# Designing a minibinder for a phosphatidylethanolamine-binding protein

Target, a phosphatidylethanolamine-binding protein from unclassified Bdellovibrionales (possibly one domain of it): MDSVSLGSHRELPTKHTADGANHSPPLSWSGIPPYTEELVLLCIDLDSENTPYIHWLVYRIPANSRGLPAGITGGDEIPQVLGALQGRNSAGTLGYVGPNPPYDVGWHHYSFRLYALDQALNDLRPGMSWEELSKLMTGHILQKAELLTRFRRTLAYAV

Starting binder, 74 residues: MILRGLTKEQLEKLVSFISETLGFELLSYKYDKEDNMVQASLRKGNILISIDGLFDEEDEDDNIVSIEAFYKKQ

Structure prediction before any mutation:
């Protein structure tokens, strides 16, 4: 999995963060395993304290898809990807919420994970949490691809 | 599981330990020079291990390795 929007050293541009337009990044992928029935996309902050902070959850993605365009609108479904649903992020909304880490704590790492499932999951609805969805995925993961990114905020006038 | 501050050499030793000592089959080991990233996949029976690392040569304390293990039914 890759993104054409990333800066040097896998830095996530401000347009994909709370410091900018808060738009989802464009993603591309290939090499989906045989017998894959559907895909799940997750974005998490690996540096959040005590609990992974969920930035984005997209599921029921067709196995023949090759990526997502930039700027996916929040809501139940994704018009550009027939059948795909969006889950609840840790801000309590459906869809993408960009990085908003504390100032002056160094880099936070934001992992985009793509899971290939060996079956279509039953009883999926929009707005599912990662906790709910991950339970349904258990035992069905054929492969995971991961794109590690990073972002930090610095106060120019902290003192 | 997240490991911080590992060097690429230390990650290579960890992958070798999982493969050679624990008996996992190494399915892939890829290094991306442009982005200084490592991706490795290992399997033993129904257990899959996925390892992804991002390395900063100027600040090793910012190095991060993500490790996930999955149990595959059937």
């Amino acid at each position: 999995m890759d993104s054409v929007s990333l800066g040097s050293h896998r830095e996530l541009p401000t347009k994909h963060t709370a410091d900018g337009a808060n738009h989802s990044p464009p993603l591309s992928w290939s090499g989906i395993p045989p017998y894959t029935e559907e895909l799940v996309l997750l974005c998490i902050d690996l540096d959040s304290e005590n609990t992974p902070y969920i930035h984005w959850l997209v599921y029921r993605i067709p196995a023949n898809s090759r990526g997502l365009p930039a700027g996916i609108t929040g809501g139940d479904e994704i018009p550009q990807v027939l059948g795909a649903l969006q889950g609840r992020n840790s801000a309590g909304t459906l869809g993408y919420v960009g990085p908003n880490p504390p100032y002056d704590v160094g880099w936070h790492h934001y992992s985009f994970r793509l899971y290939a499932l060996d079956q279509a999951l039953n009883d999926l609805r929009p707005g599912m949490s990662w906790e709910e969805l991950s339970k349904l995925m258990t035992g069905h993961i054929l492969q995971k691809a991961e794109l590690l990114t990073r972002f930090r905020r610095t106060l120019a006038y902290a003192v | 599981m997240i490991l911080r501050g590992l060097t690429k050499e230390q990650l290579e030793k960890l992958v070798s330990f999982i493969s050679e000592t624990l008996g996992f089959e190494l399915l892939s080991y890829k290094y991306d020079k442009e982005d200084n990233m490592v991706q490795a996949s290992l399997r033993k029976g129904n257990i899959l291990i996925s390892i992804d690392g991002l390395f900063d040569e100027e600040d090793e304390d910012d190095n991060i390795v993500s490790i996930e293990a999955f149990y595959k039914k059937q």

The site is a surface of target strands carrying His109, Arg113, Tyr115 and Leu142 to Arg150. Loops around it contribute Arg10, Leu46, Asp47, Trp107, Asp118 and Gly139 to Ile141. All structures and outcomes here are computed, and none is measured.

Mutations are always in the binder. Each variant is made from the template, the best design so far, and replaces it only by coming out ahead in the prediction. Mutations made together share their outcome.

## The strands and flanking loops

What does R4H+D52E do in strands 1 and 4?

Result: The variant is a poorer predicted binder. Arg4 forms a salt bridge with target Asp47 and hydrogen-bonds to the backbone of target Leu46, whereas His4 only hydrogen-bonds to Asp47. The longer Glu52 keeps the bridge to target Lys144 and reaches Leu148, but still holds a negative charge beside Glu146.

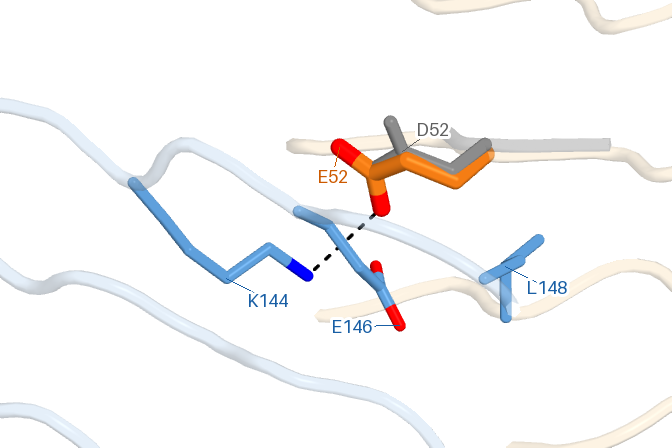
D52E near target Lys144, Glu146 and Leu148, with the old side chain gray, the new one orange and target residues blue. The close-ups each come from a single predicted structure, whose polar contacts are dashed; a bond that most other predictions lack is treated as absent in the text.

How does M37Q+D52N+K72R fare, in strands 3 and 4 and the final loop?

Result: The modelled interaction gets stronger, making this the template. Gln37 hydrogen-bonds to target Arg10, which methionine simply rested against. Asn52 gives up the bridge to target Lys144 but replaces repulsion from Glu146 with a hydrogen bond, plausibly a good trade. Arg72, like lysine, pairs with target Asp118 and touches Leu142.

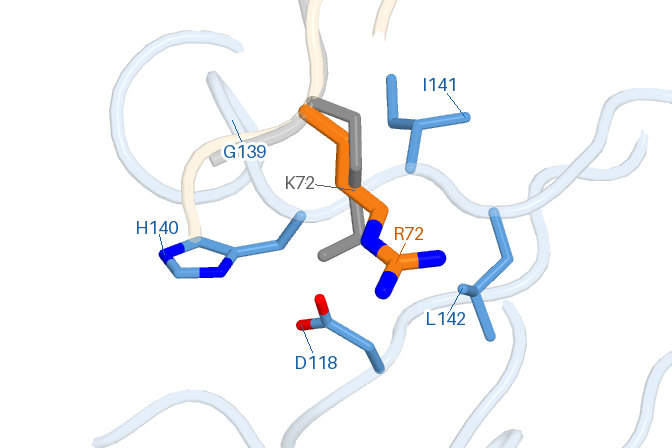
K72R with target Asp118 and Gly139 to Leu142.

What follows from D35N+Y71E, in a loop and strand 5?

Result: It is predicted to strengthen binding and becomes the template. Asn35 stays against target Arg10 but loses aspartate's salt bridge, while position 71 only grazes target Gly139 before and after. These contacts do not explain the gain.

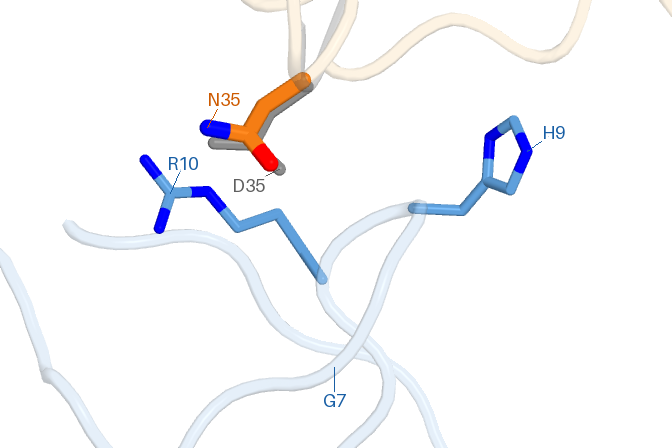
D35N with target Gly7, His9 and Arg10.

What about R4H+L27E, in strands 1 and 2?

Result: This pair comes out ahead in the prediction and is carried forward. His4 again keeps just a hydrogen bond to target Asp47. Glu27 brushes target Gln143, where leucine had no lasting contact. Elsewhere, binder Gln37 settles against target Leu148, Ser41 bonds to target Gln143, and Leu54 reaches target Thr149. Since R4H also appears in a losing variant, histidine itself may not be the benefit.

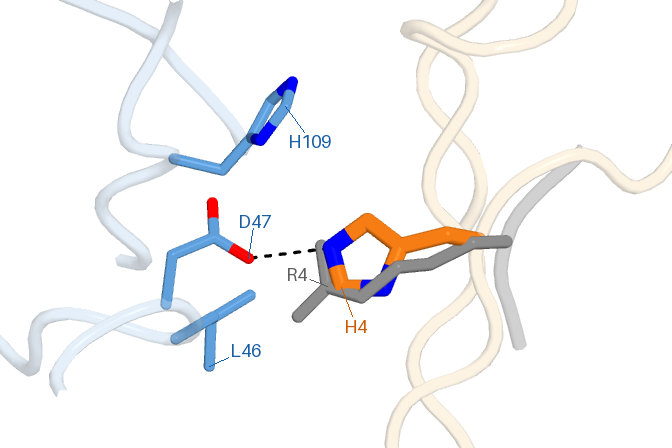
R4H with target Leu46, Asp47 and His109.

## The sheet face and its edges

How does L48Q+D62N, in strand 4 and the following loop, compare?

Result: The modelled interaction gets much weaker. Gln48 loses leucine's contact with target Gln143, while Asn62 preserves those with target Trp107 and His109. The binder shifts, breaking the hydrogen bonds from its Gln37 to the target Leu148 backbone and from its Ser41 to target Gln143. Leu48 may help seat the sheet.

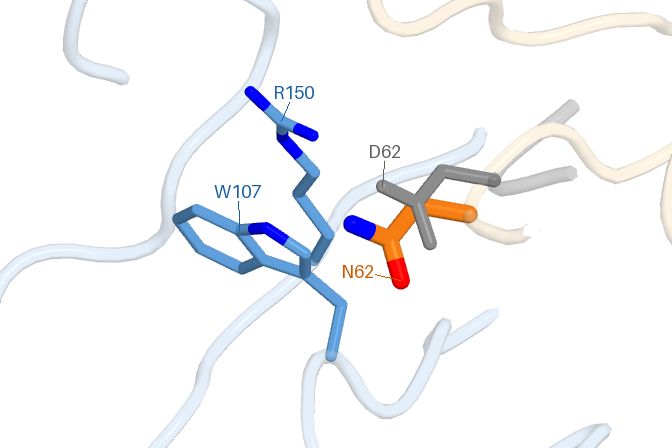
D62N with target Trp107 and Arg150.

What happens with R43H+R72N+K73L, in strand 3 and the final loop?

Result: It is a far poorer predicted binder. His43 loses arginine's hydrogen bond to the target Leu142 backbone. Asn72 bonds to the target Ile141 backbone but gives up the Asp118 salt bridge. Leu73 preserves the backbone pairing with target Gly139, so the lost arginines are the likelier cause.

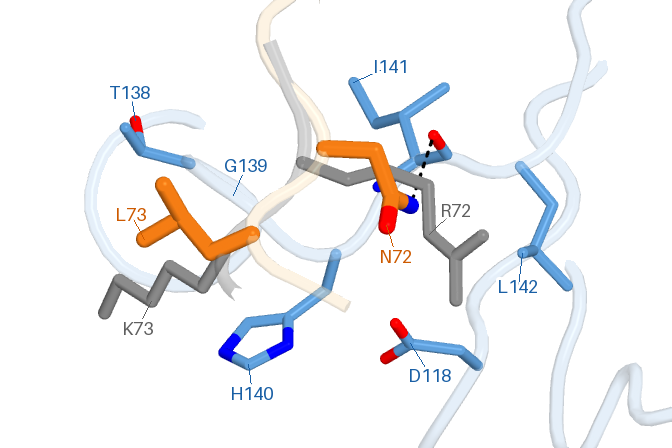
R72N and K73L with target Asp118 and Thr138 to Leu142.

Where does E27D+S50L+L54M, in strands 2 and 4, leave the design?

Result: It falls far behind in the prediction, and the binder cannot be placed reliably. In the template, Glu27 skims target Gln143, Ser50 bonds to target Lys144, and Leu54 lies against target Arg10, Leu148 and Thr149. Leucine at 50 cannot make serine's bond, but the cause remains uncertain.

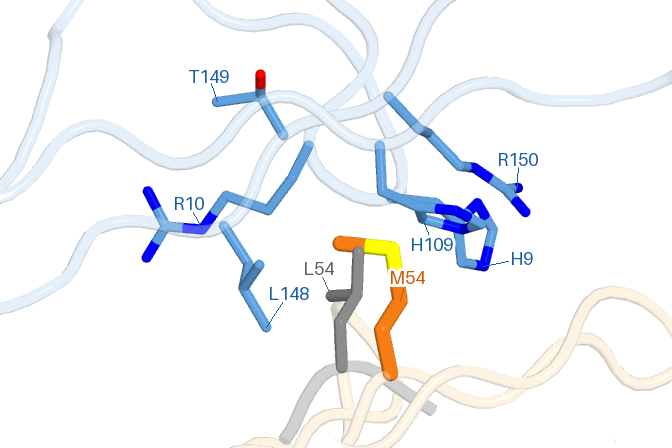
L54M with target His9, Arg10, His109 and Leu148 to Arg150.

What is the effect of E68R+F70Q in strand 5?

Result: Predicted binding weakens sharply. Glu68 bridges target Arg113 and Lys144 and bonds to Tyr115. Arg68 hardly reaches Lys144, and its positive charge probably suits these neighbors badly. Gln70 swaps phenylalanine's packing against target Tyr115, Ile141 and Lys144 for a bond to the Leu142 backbone, and the binder moves.

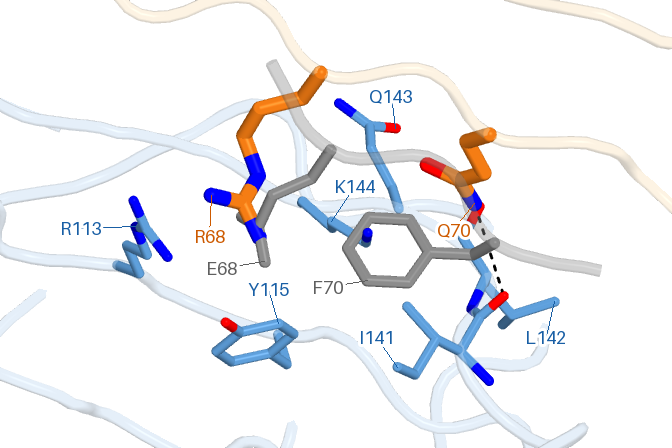
E68R and F70Q with target Arg113, Tyr115 and Ile141 to Lys144.

How does E25K+S66H, in strands 2 and 5, turn out?

Result: The modelled interaction is essentially unchanged, so the template stays. Position 25 has no persistent target contact either way. His66 keeps serine's hydrogen bonds to target Arg113 and Glu146 and also leans on both, suggesting room for a larger polar side chain.

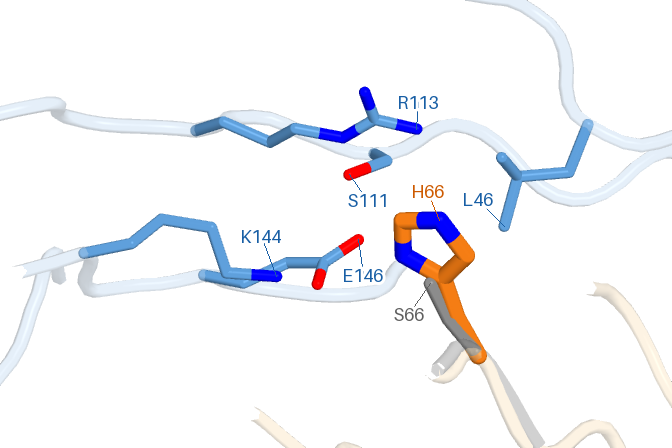
S66H with target Leu46, Ser111, Arg113, Lys144 and Glu146.

What does N52K+R72E do in strand 4 and the final loop?

Result: It is predicted to weaken binding greatly. Lys52 still lies against target Glu146 but bonds to its backbone without forming a salt bridge. Glu72 loses the pairing with target Asp118 and only skims Leu142, as the binder shifts. Placing an acid near Asp118 is a plausible cost.

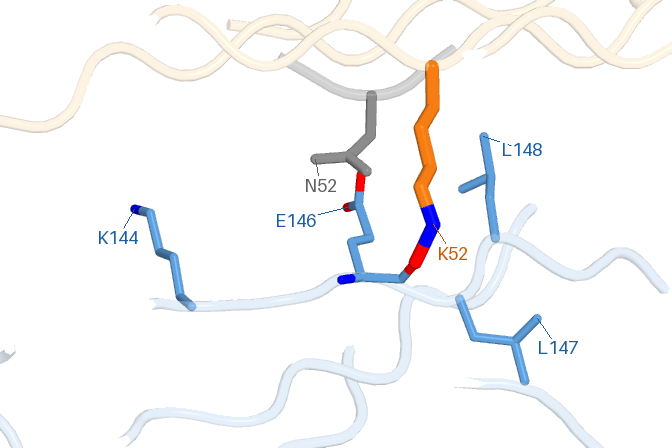
N52K with target Lys144 and Glu146 to Leu148.

And K30D+E68P+R72Y, in strands 2 and 5 and the final loop?

Result: This is a much poorer predicted binder, with no dependable placement on the target. The mutations remove the charges that pair Lys30 with target Asp2, Glu68 with target Arg113 and Lys144, and Arg72 with target Asp118. Proline, lacking a backbone NH, may also disrupt the strand.

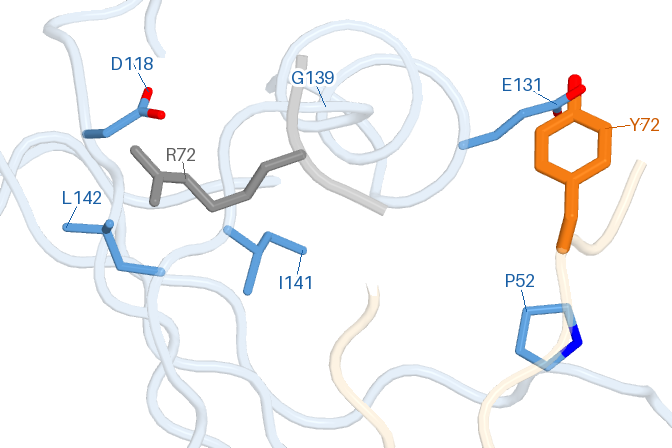
R72Y, laid onto the template's pose, with target Pro52, Asp118, Glu131, Gly139, Ile141 and Leu142.

What comes of I2R+L54A, in strands 1 and 4?

Result: The variant comes out behind in the prediction. Arg2 keeps isoleucine's contact with target Leu46, adding a bond to its backbone and a bridge to Asp47. The smaller Ala54 still touches target Arg10 and Leu148 but loses Thr149, and binder Ser50 releases target Lys144. These losses may outweigh the additions.

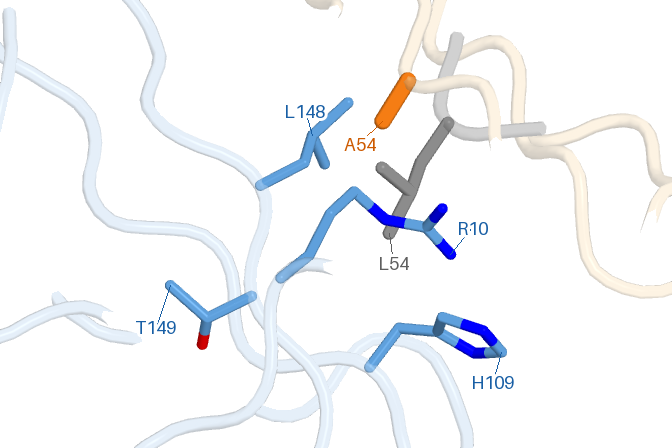
L54A with target Arg10, His109, Leu148 and Thr149.

## Strand 3 and the surrounding loops

How does Q37L+R43L, both in strand 3, fare?

Result: The modelled interaction becomes far weaker. Leu37 rests on target Arg10 instead of bonding to the Leu148 backbone, and Leu43 loses the bond to the target Leu142 backbone. Binder Arg72 also releases target Asp118. Leucine side chains cannot hydrogen-bond, which probably matters here.

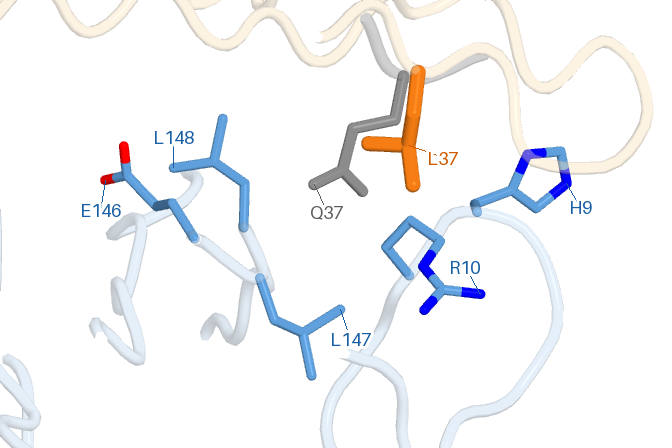
Q37L with target His9, Arg10 and Glu146 to Leu148.

What about E34D+R43Y+D62Q, in strand 3 and two loops?

Result: It lands far behind in the prediction. Position 34 stays clear of the target, and Gln62 keeps the contacts with target Trp107 and His109. Tyr43 loses the bond to the target Leu142 backbone, and the bonds from binder Gln37 and Ser41 disappear too. Suspicion again falls on removing Arg43.

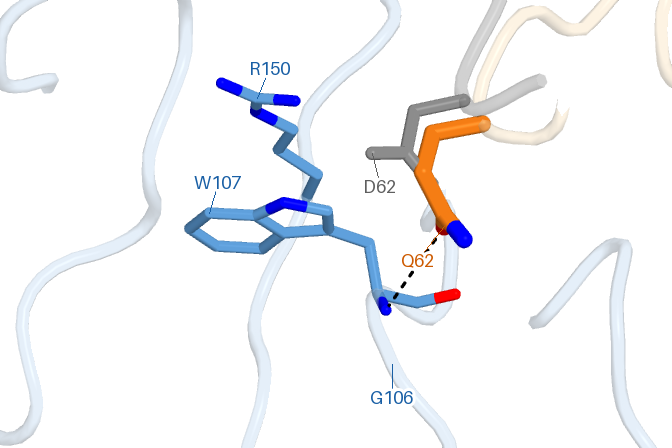
D62Q with target Gly106, Trp107 and Arg150.

What does Q37M+I51V change in strands 3 and 4?

Result: Predicted binding weakens. The restored Met37 only brushes target Arg10, Leu147 and Leu148, losing glutamine's bond to the Leu148 backbone. Position 51 makes no lasting target contact with either residue, so the missing amide is the likelier explanation.

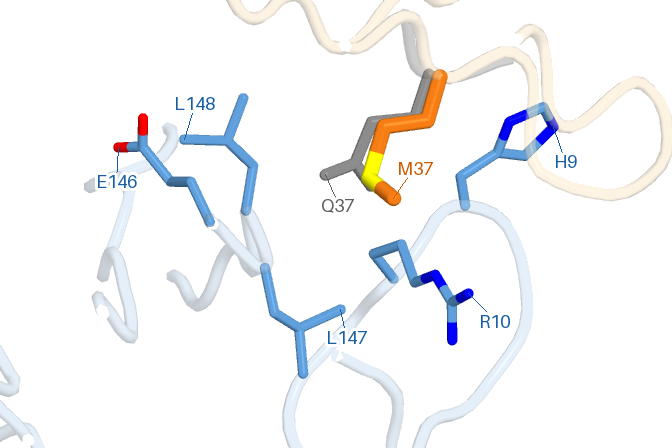
Q37M with target His9, Arg10 and Glu146 to Leu148.

How does K30N+R72N, in strand 2 and the final loop, compare?

Result: It is a poorer predicted binder. Asn30 loses the salt bridge to target Asp2. Asn72 hydrogen-bonds to target Asp118 and the Ile141 backbone, but these neutral bonds seem not to make up for the lost charge pairs.

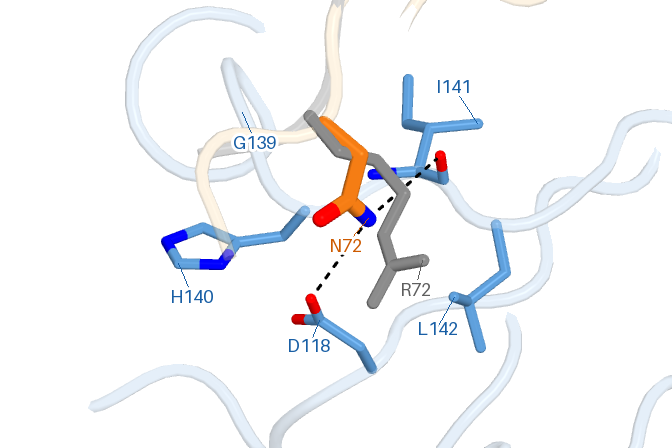
R72N with target Asp118 and Gly139 to Leu142.

What follows from E27S+R72E, in strand 2 and the final loop?

Result: The modelled interaction gets much weaker. Ser27 loses a faint contact with target Gln143, as binder Ser41 loses its bond to that residue. Glu72 puts a negative charge beside target Asp118, likely turning attraction into repulsion.

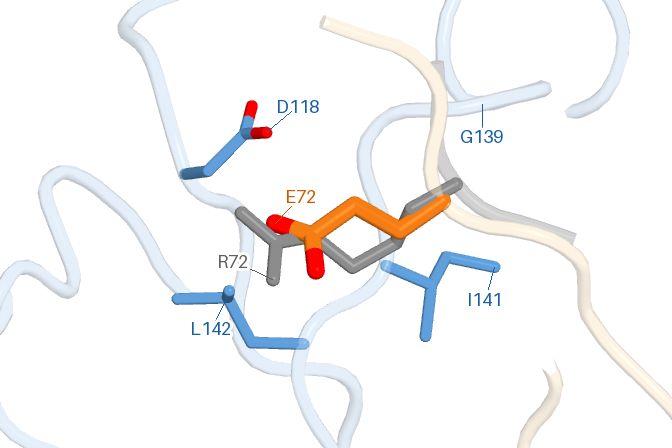
R72E with target Asp118, Gly139, Ile141 and Leu142.

## What the predictions favor

The best design carries R4H+L27E+D35N+M37Q+D52N+Y71E+K72R. It is a far better predicted binder than the start, with a confidently modelled interface.

Final sequence: MILHGLTKEQLEKLVSFISETLGFELESYKYDKENNQVQASLRKGNILISINGLFDEEDEDDNIVSIEAFERKQ

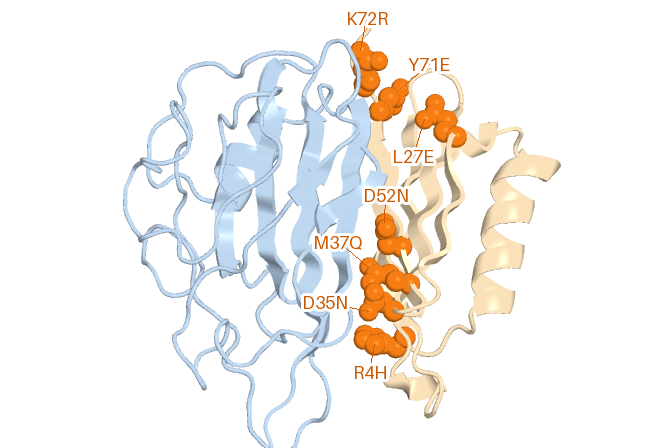
The final complex, with the target pale blue, the binder pale orange and side chains that differ from the start as orange spheres.

No variant isolates a single mutation, so these preferences are inferences. The predictions favor complementary charges: binder Glu68 against target Arg113 and Lys144, Arg72 against target Asp118, and Lys30 against target Asp2. Beside target Glu146, they favor a neutral asparagine at binder position 52.

They also favor side chains that hydrogen-bond to the target's backbone, with Gln37 reaching Leu148 and Arg43 reaching Leu142. Binder Ser41 and Ser50 add bonds to target Gln143 and Lys144, while position 66 accepts serine or histidine. Hydrophobic bulk appears useful at binder Leu48, Leu54 and Phe70.

The changes to avoid in the binder are an acid or other replacement for Arg72, a base or proline at 68, a charge at 52, nonpolar side chains at 37 or 50, and the loss of Arg43.